Interviewer: The target is tetracenomycin polyketide synthesis protein TcmI from Thermomonosporaceae, or possibly one domain of it: MSRTLIVAKMDRDNADEVKRIFAESDNSELPHLLGVRERRLYRFHDLYFHSIESDESLAAPLAEVRENPLWIDINSRLSGLISAYDPQTWRSPRDAMAEEFYLWRPSR

The starting nanobody is: QVQLQESGGGLVQPGGSLRLSCAASGFTRRIVAMGWFRQAPGKEREFVAASTRVGGRTNYADSVKGRFTISTDNAKNTVYLQMNSLNSGDTAVYYCAAAEDSLASWNSERGYDYWGQGTQVTVSS

The two are predicted to dock like this:
Amino acid sequence: MSRTLIVAKMDRDNADEVKRIFAESDNSELPHLLGVRERRLYRFHDLYFHSIESDESLAAPLAEVRENPLWIDINSRLSGLISAYDPQTWRSPRDAMAEEFYLWRPSR
Amino acid sequence: QVQLQESGGGLVQPGGSLRLSCAASGFTRRIVAMGWFRQAPGKEREFVAASTRVGGRTNYADSVKGRFTISTDNAKNTVYLQMNSLNSGDTAVYYCAAAEDSLASWNSERGYDYWGQGTQVTVSS
């Protein structure tokens, strides 16, 4: 079980379209191919937060789908609606992934 | 891995029109958006227009809204820029760009992975 948190910029008015795009994509085989179990999208002012719970780290599944039409389709549709938090320092999608620095769970 | 080749630039009178083309070749399957930038002499390169590859959503710089139209032909891996009502402020080298990342900022050069060599547009007074 793995959790990924993506942080980016999003104009507040884009939330409905972003929701629509993910809803359509989540109706396809793509979440299954990636091992996604849960997706949550949050808006706070001009910030976008995307929490993903998945079977394993997304690194291997993402590499396997990078040329898949379903992956290209959603990423093309999202382009321009969300963007790097700091465009001046942007180098790769990894720059959008938040670092987990604390985890707590109840004992059994 | 992707080559971008612009065409359609040239000399035009004020009020005239031009249509720029940019053909993408090579390993183009991962391109998610394409766009146009321009650079006038002595100025920084600036965003002109961009389009998603799928879904046809577009955005334009304020200075060209209503005069320029970006469009795509995915079967030919080509993006076009129809430029109408040209004025001297539109004189620049126009560059085609392509992005492979949905988080790429359309207004930032850093958001684009591939660039063409540019085509000159000159609006003579």
């Amino acid at each position: 079980m793995s959790r990924t948190l993506i942080v980016a910029k999003m104009d507040r008015d884009n939330a409905d379209e972003v929701k629509r795009i993910f809803a359509e994509s989540d109706n396809s085989e793509l979440p299954h191919l990636l091992g996604v179990r849960e997706r949550r999208l949050y808006r706070f002012h001009d910030l976008y937060f995307h929490s993903i719970e998945s079977d394993e780290s997304l690194a291997a599944p993402l590499a396997e789908v990078r040329e898949n039409p379903l992956w290209i389709d959603i990423n093309s549709r999202l382009s321009g609606l969300i963007s790097a938090y700091d465009p001046q320092t942007w180098r790769s999608p990894r720059d959008a992934m938040a670092e987990e620095f604390y985890l707590w769970r109840p004992s059994r | 891995q992707v080559q971008l080749q612009e065409s359609g630039g040239g000399l035009v009178q004020p009020g005239g029109s031009l249509r720029l083309s940019c053909a993408a070749s090579g390993f183009t399957r991962r391109i998610v958006a394409m766009g146009w930038f321009r650079q006038a002499p002595g100025k920084e390169r600036e965003f002109v227009a961009a389009s998603t590859r799928v879904g046809g959503r577009t955005n334009y710089a304020d200075s060209v809204k209503g005069r320029f139209t970006i469009s795509t032909d995915n079967a030919k891996n080509t993006v076009y820029l129809q430029m109408n009502s040209l004025n001297s402020g539109d004189t620049a080298v126009y560059y085609c760009a392509a992005a492979e990342d949905s988080l790429a900022s359309w207004n930032s050069e850093r958001g684009y992975d591939y660039w063409g060599q540019g085509t000159q547009v000159t609006v003579s007074s």

Designer: All structures and outcomes here are computed, with no measured affinities behind them.

Interviewer: Numbering each chain sequentially, we begin with binder mutations R57→Y and L103→I. What do the original residues touch?

Designer: R57, in CDR2, hydrogen-bonds to the target backbone at R77 and S79 and rests against L81. L103, in CDR3, lies against target I82 and W90 and pairs backbones with A84. The calculation strongly disfavors the change. No reliable complex emerges, so neither mutation can be singled out.

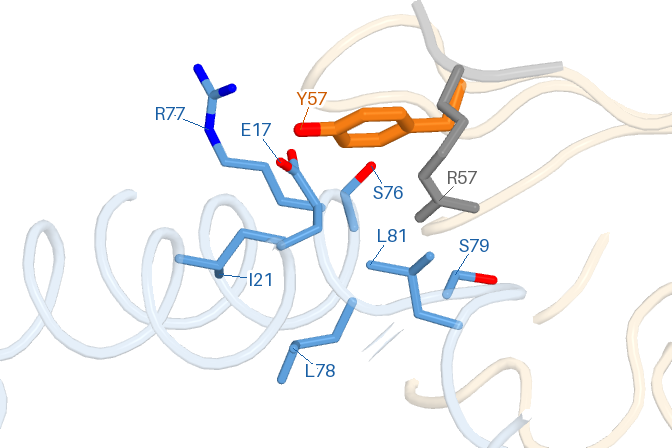
R57→Y overlaid on the baseline pose near target R77, S79 and L81, with the old side chain gray, the new one orange and target residues blue. Here and below, any dashes link polar atoms that lie close in one sampled model; the text counts only contacts that most of the models share.

Interviewer: What about G55→R in CDR2?

Designer: G55 only grazes target R77. Arginine is predicted to be highly deleterious, leaving the binding mode uncertain. It may bring unwelcome bulk and positive charge near R77, or the loop may need glycine's flexibility.

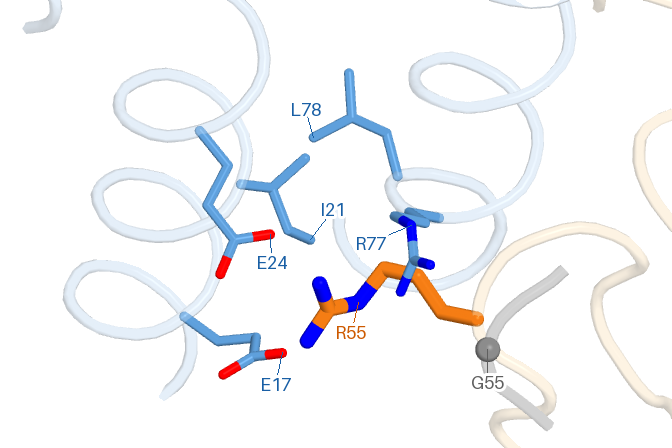
G55→R overlaid on the baseline pose near target E17, E24 and R77.

Interviewer: And D101→Y in CDR3?

Designer: D101 sits against target P93. Tyrosine outperforms it in silico and enters the baseline. It reaches target W90 as well as P93, and an aromatic ring probably suits those nonpolar rings better than a carboxylate does. Binder R57 also gains a salt bridge to target E17, though CDR1 loses some contact.

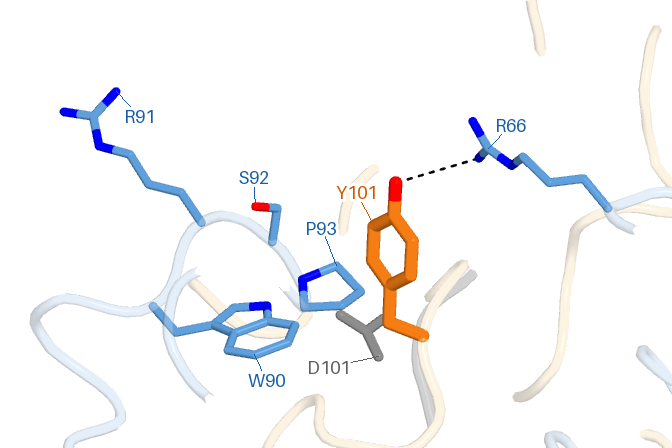
D101→Y beside target W90 and P93.

Interviewer: How do S102→E and R110→K fare?

Designer: Both are in CDR3. S102 hydrogen-bonds to target N75 and touches L78, while R110 bonds to the backbone of target Q88. The pair is disfavored by the calculation. Lysine keeps the Q88 bond, but glutamate loses the N75 bond and the L78 contact, and binder L103 leaves target W90. A longer, charged residue may fit poorly at 102, though it isn't tested alone.

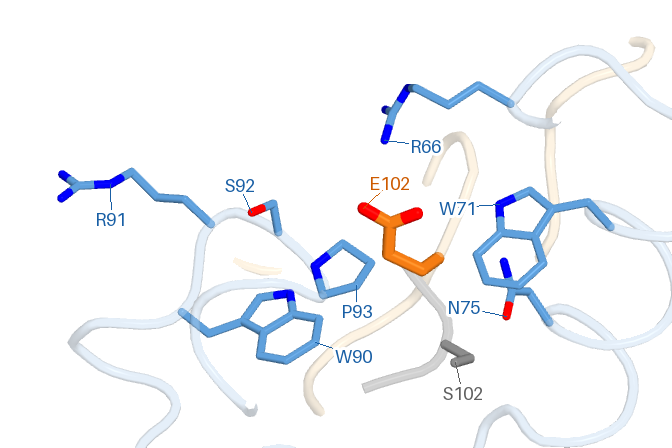
S102→E with target N75, R66 and W90.

Interviewer: Suppose we make R53→E and E100→L.

Designer: R53, in CDR2, has a backbone hydrogen bond with target S76, and E100, in CDR3, forms a salt bridge with target R66. This variant underperforms badly in silico. E53 merely brushes S76, and L100 makes a backbone bond with target N75 but cannot pair with R66. Losing that charge partner is a plausible cost.

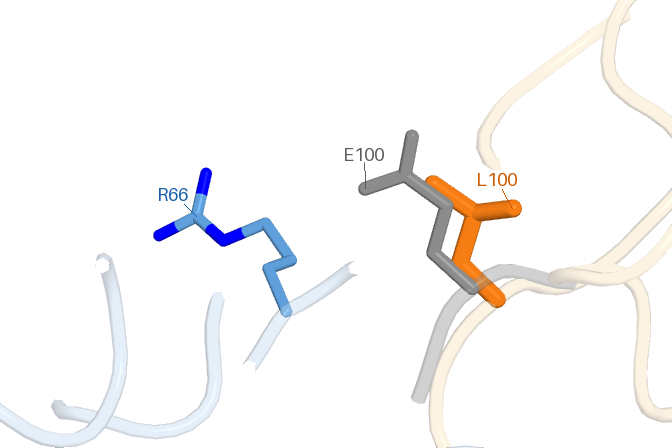
E100→L beside target R66.

Interviewer: What happens with V54→A and S102→A?

Designer: V54, in CDR2, contacts target D73, S76 and R77, with a backbone bond to S76. S102 still meets target N75 and L78. The calculation favors the pair, and both are carried forward. A54 stays against S76 and R77, while A102 bonds to N75 through the backbone and touches L78 and S79. Backbone bonds to S76 disappear, but binder E100 gains one to N75. Smaller side chains may let the loops settle differently against this helix.

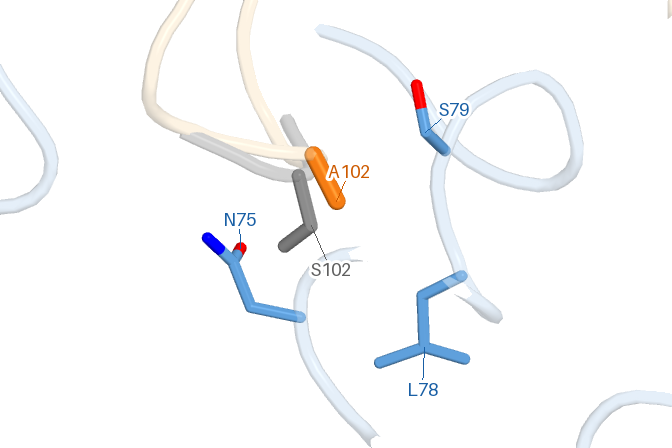
S102→A among target N75, L78 and S79.

Interviewer: Take A33→P with S105→R.

Designer: A33, in CDR1, hardly reaches target S79, and S105, in CDR3, leans on target P87. The combination is predicted to be severely deleterious, and no dependable pose results. Proline removes a backbone NH and could distort the nanobody's fold, but arginine may contribute too.

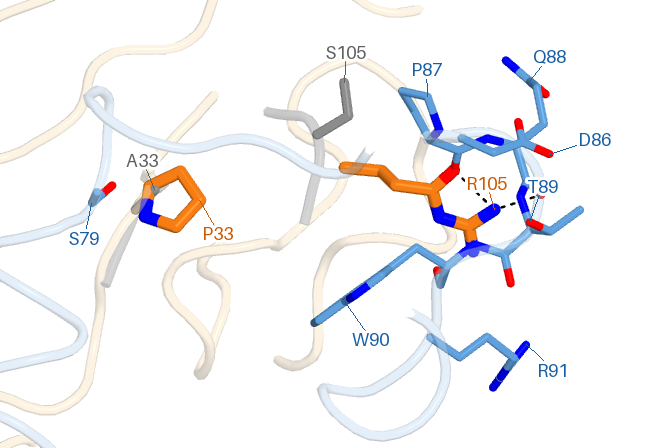
S105→R and A33→P with target S79, P87 and Q88.

Interviewer: And R53→L with R110→N?

Designer: R53 now just skims target S76. R110 bonds to the target's Q88 backbone, near the like-charged R91. The variant underperforms the baseline in silico. L53 finds no lasting partner, while N110 bonds to the backbone of target P87 and Q88. Relieving a possible repulsion isn't enough here, and the contacts don't clearly explain the decline.

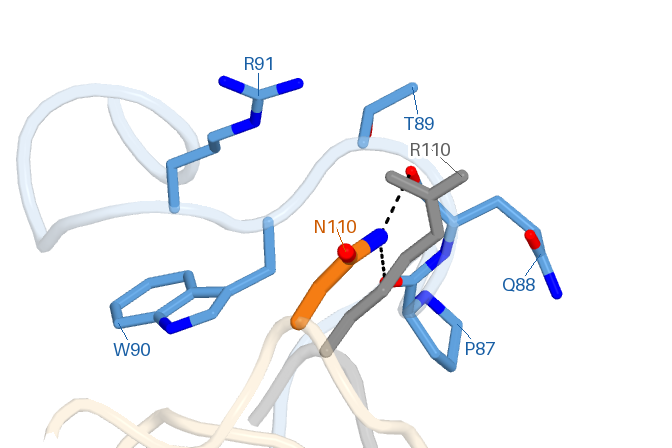
R110→N near target P87, Q88 and R91.

Interviewer: What about F27→R and R30→I in CDR1?

Designer: F27 is at the edge of target E67. R30 forms a salt bridge with E67 but also lies against the positive target R66. The pair is predicted to be neutral, so the baseline stands. I30 largely withdraws and R27 takes over the salt bridge, which suggests that E67's partner can come from more than one position.

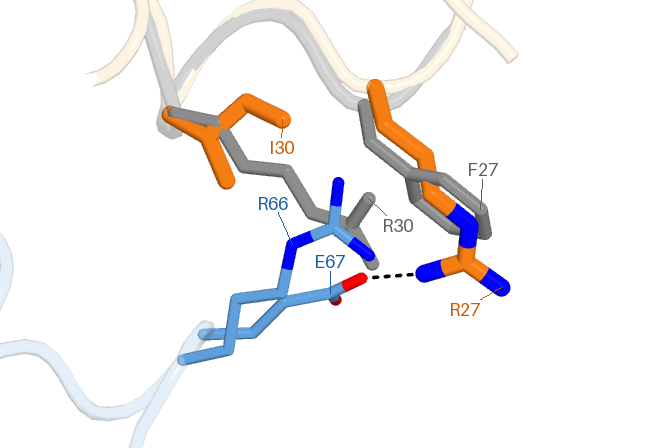
R30→I and F27→R beside target R66 and E67.

Interviewer: How about R57→I and E100→W?

Designer: R57 pairs with target E17, bonds to the S79 backbone and touches G80 and L81. E100 pairs with target R66 and has its backbone bond to N75. The calculation heavily disfavors these mutations and cannot place the binder with confidence. Neither replacement can form a salt bridge, a likely reason, though their separate costs are unknown.

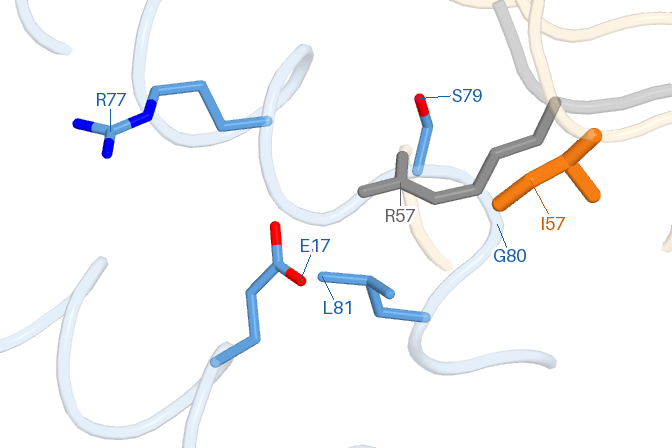
R57→I near target E17, S79 and L81.

Interviewer: Consider S105→Q and R110→Q.

Designer: S105 rests on target P87, and R110 holds the backbone of target Q88. The variant underperforms by a wide margin in silico. Q105 keeps P87 and adds a hydrogen bond to target S83, but Q110 loses the Q88 bond. That loss may matter, though retaining the bond doesn't rescue the earlier variants at 110.

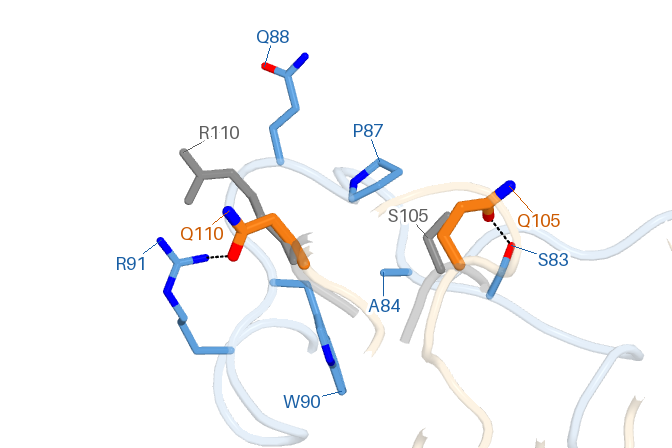
R110→Q and S105→Q with target S83, P87 and Q88.

Interviewer: And E100→N with S105→T?

Designer: E100 supplies the salt bridge to target R66, and S105 the contact with target P87. The predicted effect is strongly deleterious. T105 still touches P87 and N100 keeps the backbone bond to target N75, but the salt bridge is gone. Leucine, tryptophan and asparagine at 100 all appear in poor variants, pointing to a need for the charge, although each comes with another mutation.

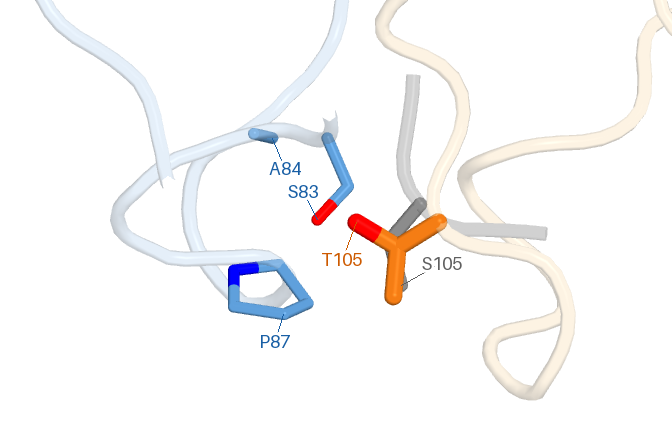
S105→T beside target S83, A84 and P87.

Interviewer: What do F27→V and W106→L do?

Designer: F27 has only glancing contact with target E67, and W106, in CDR3, lies against target G80. Together the mutations are predicted to be beneficial, and both join the baseline. Neither new residue engages the target much. Instead, binder R29 meets target I72, binder L103 reaches target S83, and binder S105 bonds to the target's A84 backbone, while some other contacts lapse. Removing aromatic bulk may let neighboring residues sit better.

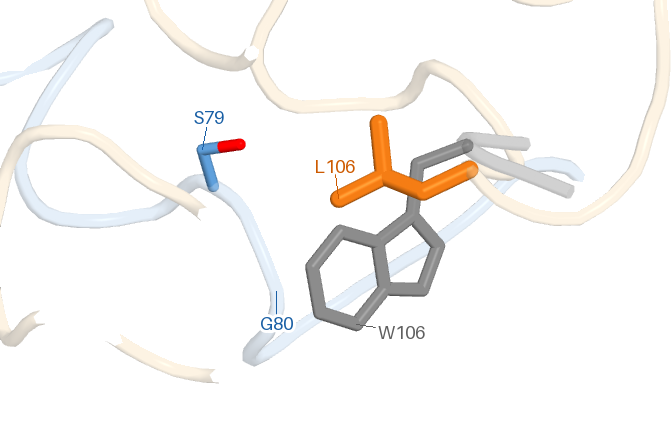
W106→L near target S79 and G80.

Interviewer: How does V32→I with S108→K compare?

Designer: V32, in CDR1, nestles against target N75, S76 and S79. S108, in CDR3, is marginally near target P87 and Q88. The calculation disfavors the pair sharply. I32 keeps the same partners and K108 touches P87, while binder S105 loses its bond to target A84. These modest changes don't explain so large a drop.

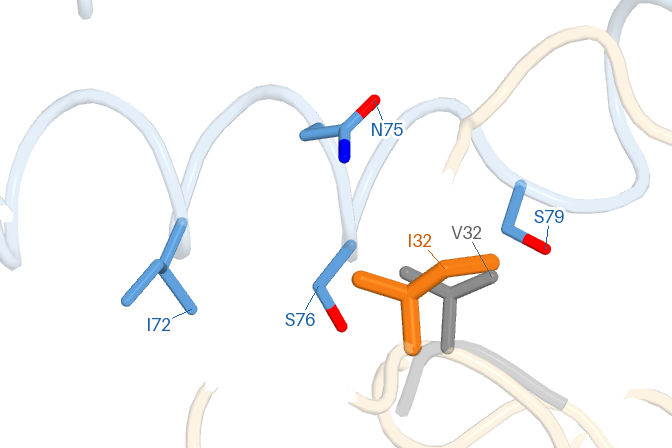
V32→I with target I72, N75, S76 and S79.

Interviewer: What about S105→H on its own?

Designer: S105 bonds to the target's A84 backbone and touches P87. Histidine is predicted to be neutral and isn't retained. It gives up the bond but lies against both S83 and P87, perhaps an even trade. So this position seems to have room for a larger residue, and the earlier declines involving it may owe much to the accompanying mutations.

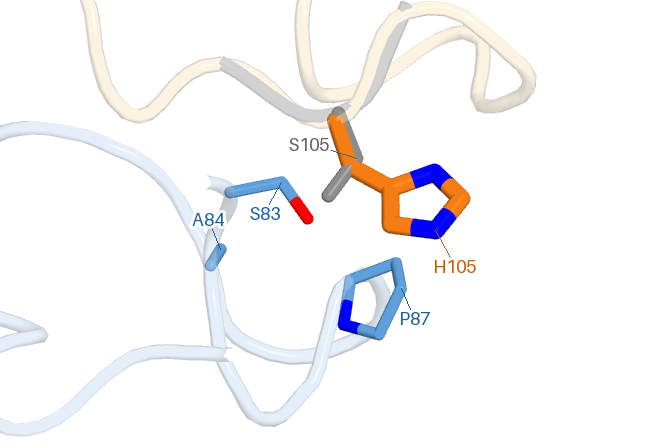
S105→H beside target S83, A84 and P87.

Interviewer: And V32→A with L103→F?

Designer: V32 covers target N75, S76 and S79. L103 contacts target I82, S83 and W90 and pairs backbones with A84. The variant greatly underperforms in silico. A32 retains only a faint touch on S76, and F103 keeps I82 and W90 but loses S83 and the A84 bond. Alanine may be too small and phenylalanine the wrong shape, and either could account for the result.

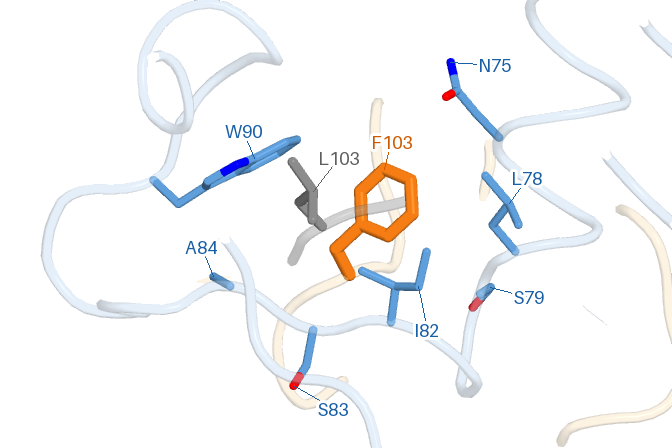
L103→F among target I82, S83, A84 and W90.

Interviewer: What does L103→P do?

Designer: Leucine there combines nonpolar contact at target I82 and W90 with the backbone bond to A84. Proline is strongly disfavored by the calculation. The binder repositions, P103 touches only target S79, and binder R57 loses its salt bridge to target E17. Proline has neither leucine's reach nor a backbone NH, so it probably undoes both roles.

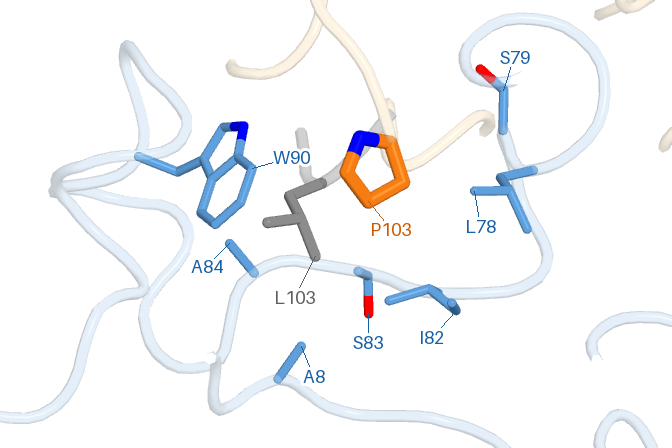
L103→P with target S79, I82, A84 and W90.

Interviewer: How about R53→N and G111→D?

Designer: R53 lightly brushes target S76, as G111, in CDR3, does target W90. The pair is predicted to be markedly deleterious. N53 gains a backbone bond with S76 and D111 has no stable partner, while binder R57 loses target E17 and binder R29 loses target I72. The damage may be indirect, through altered loop shapes.

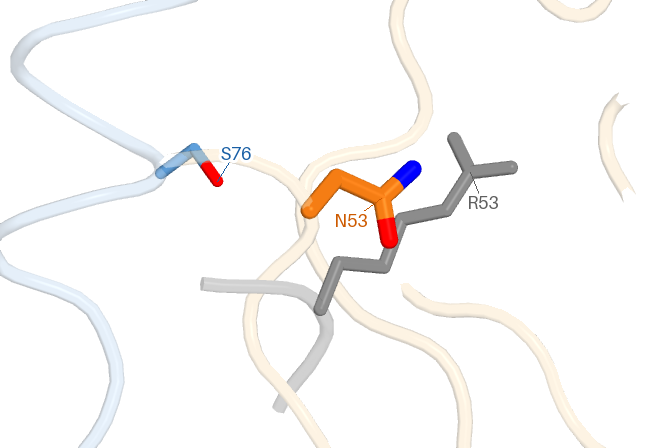
R53→N beside target S76.

Interviewer: Which design comes out best overall?

Designer: The one carrying F27→V, V54→A, D101→Y, S102→A and W106→L. It far outperforms the start in silico, with a confidently modelled interface. Its sequence is: QVQLQESGGGLVQPGGSLRLSCAASGVTRRIVAMGWFRQAPGKEREFVAASTRAGGRTNYADSVKGRFTISTDNAKNTVYLQMNSLNSGDTAVYYCAAAEYALASLNSERGYDYWGQGTQVTVSS

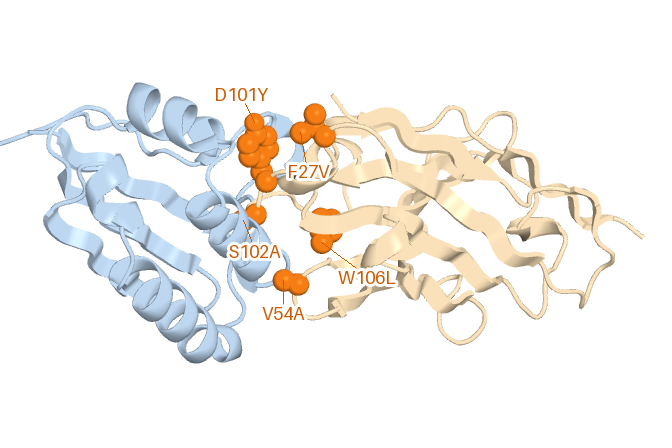
The final complex, with the target pale blue, the binder pale orange and side chains that differ from the start as orange spheres.

Interviewer: So what does this target want from a binder?

Designer: The predictions favor a nonpolar core in CDR3: leucine at 103 against target I82 and W90, its backbone paired with A84, and tyrosine at 101 against target W90 and P93. Along the target's N75 to S79 stretch, they favor compact side chains, with valine at 32 and alanines at 54 and 102.

Around that core they favor complementary charges: binder R57 for target E17, binder E100 for target R66, and CDR1 arginines for target E67. Binder R110 at target Q88 is worth keeping, while 105 accepts serine or histidine, and the aromatics at 27 and 106 appear dispensable.

The clearest things to avoid are arginine at 55 and proline at 103, each tested alone. Removing the charge at 57 or 100, resizing 32 or replacing R53 also looks risky, though that evidence comes from paired mutations.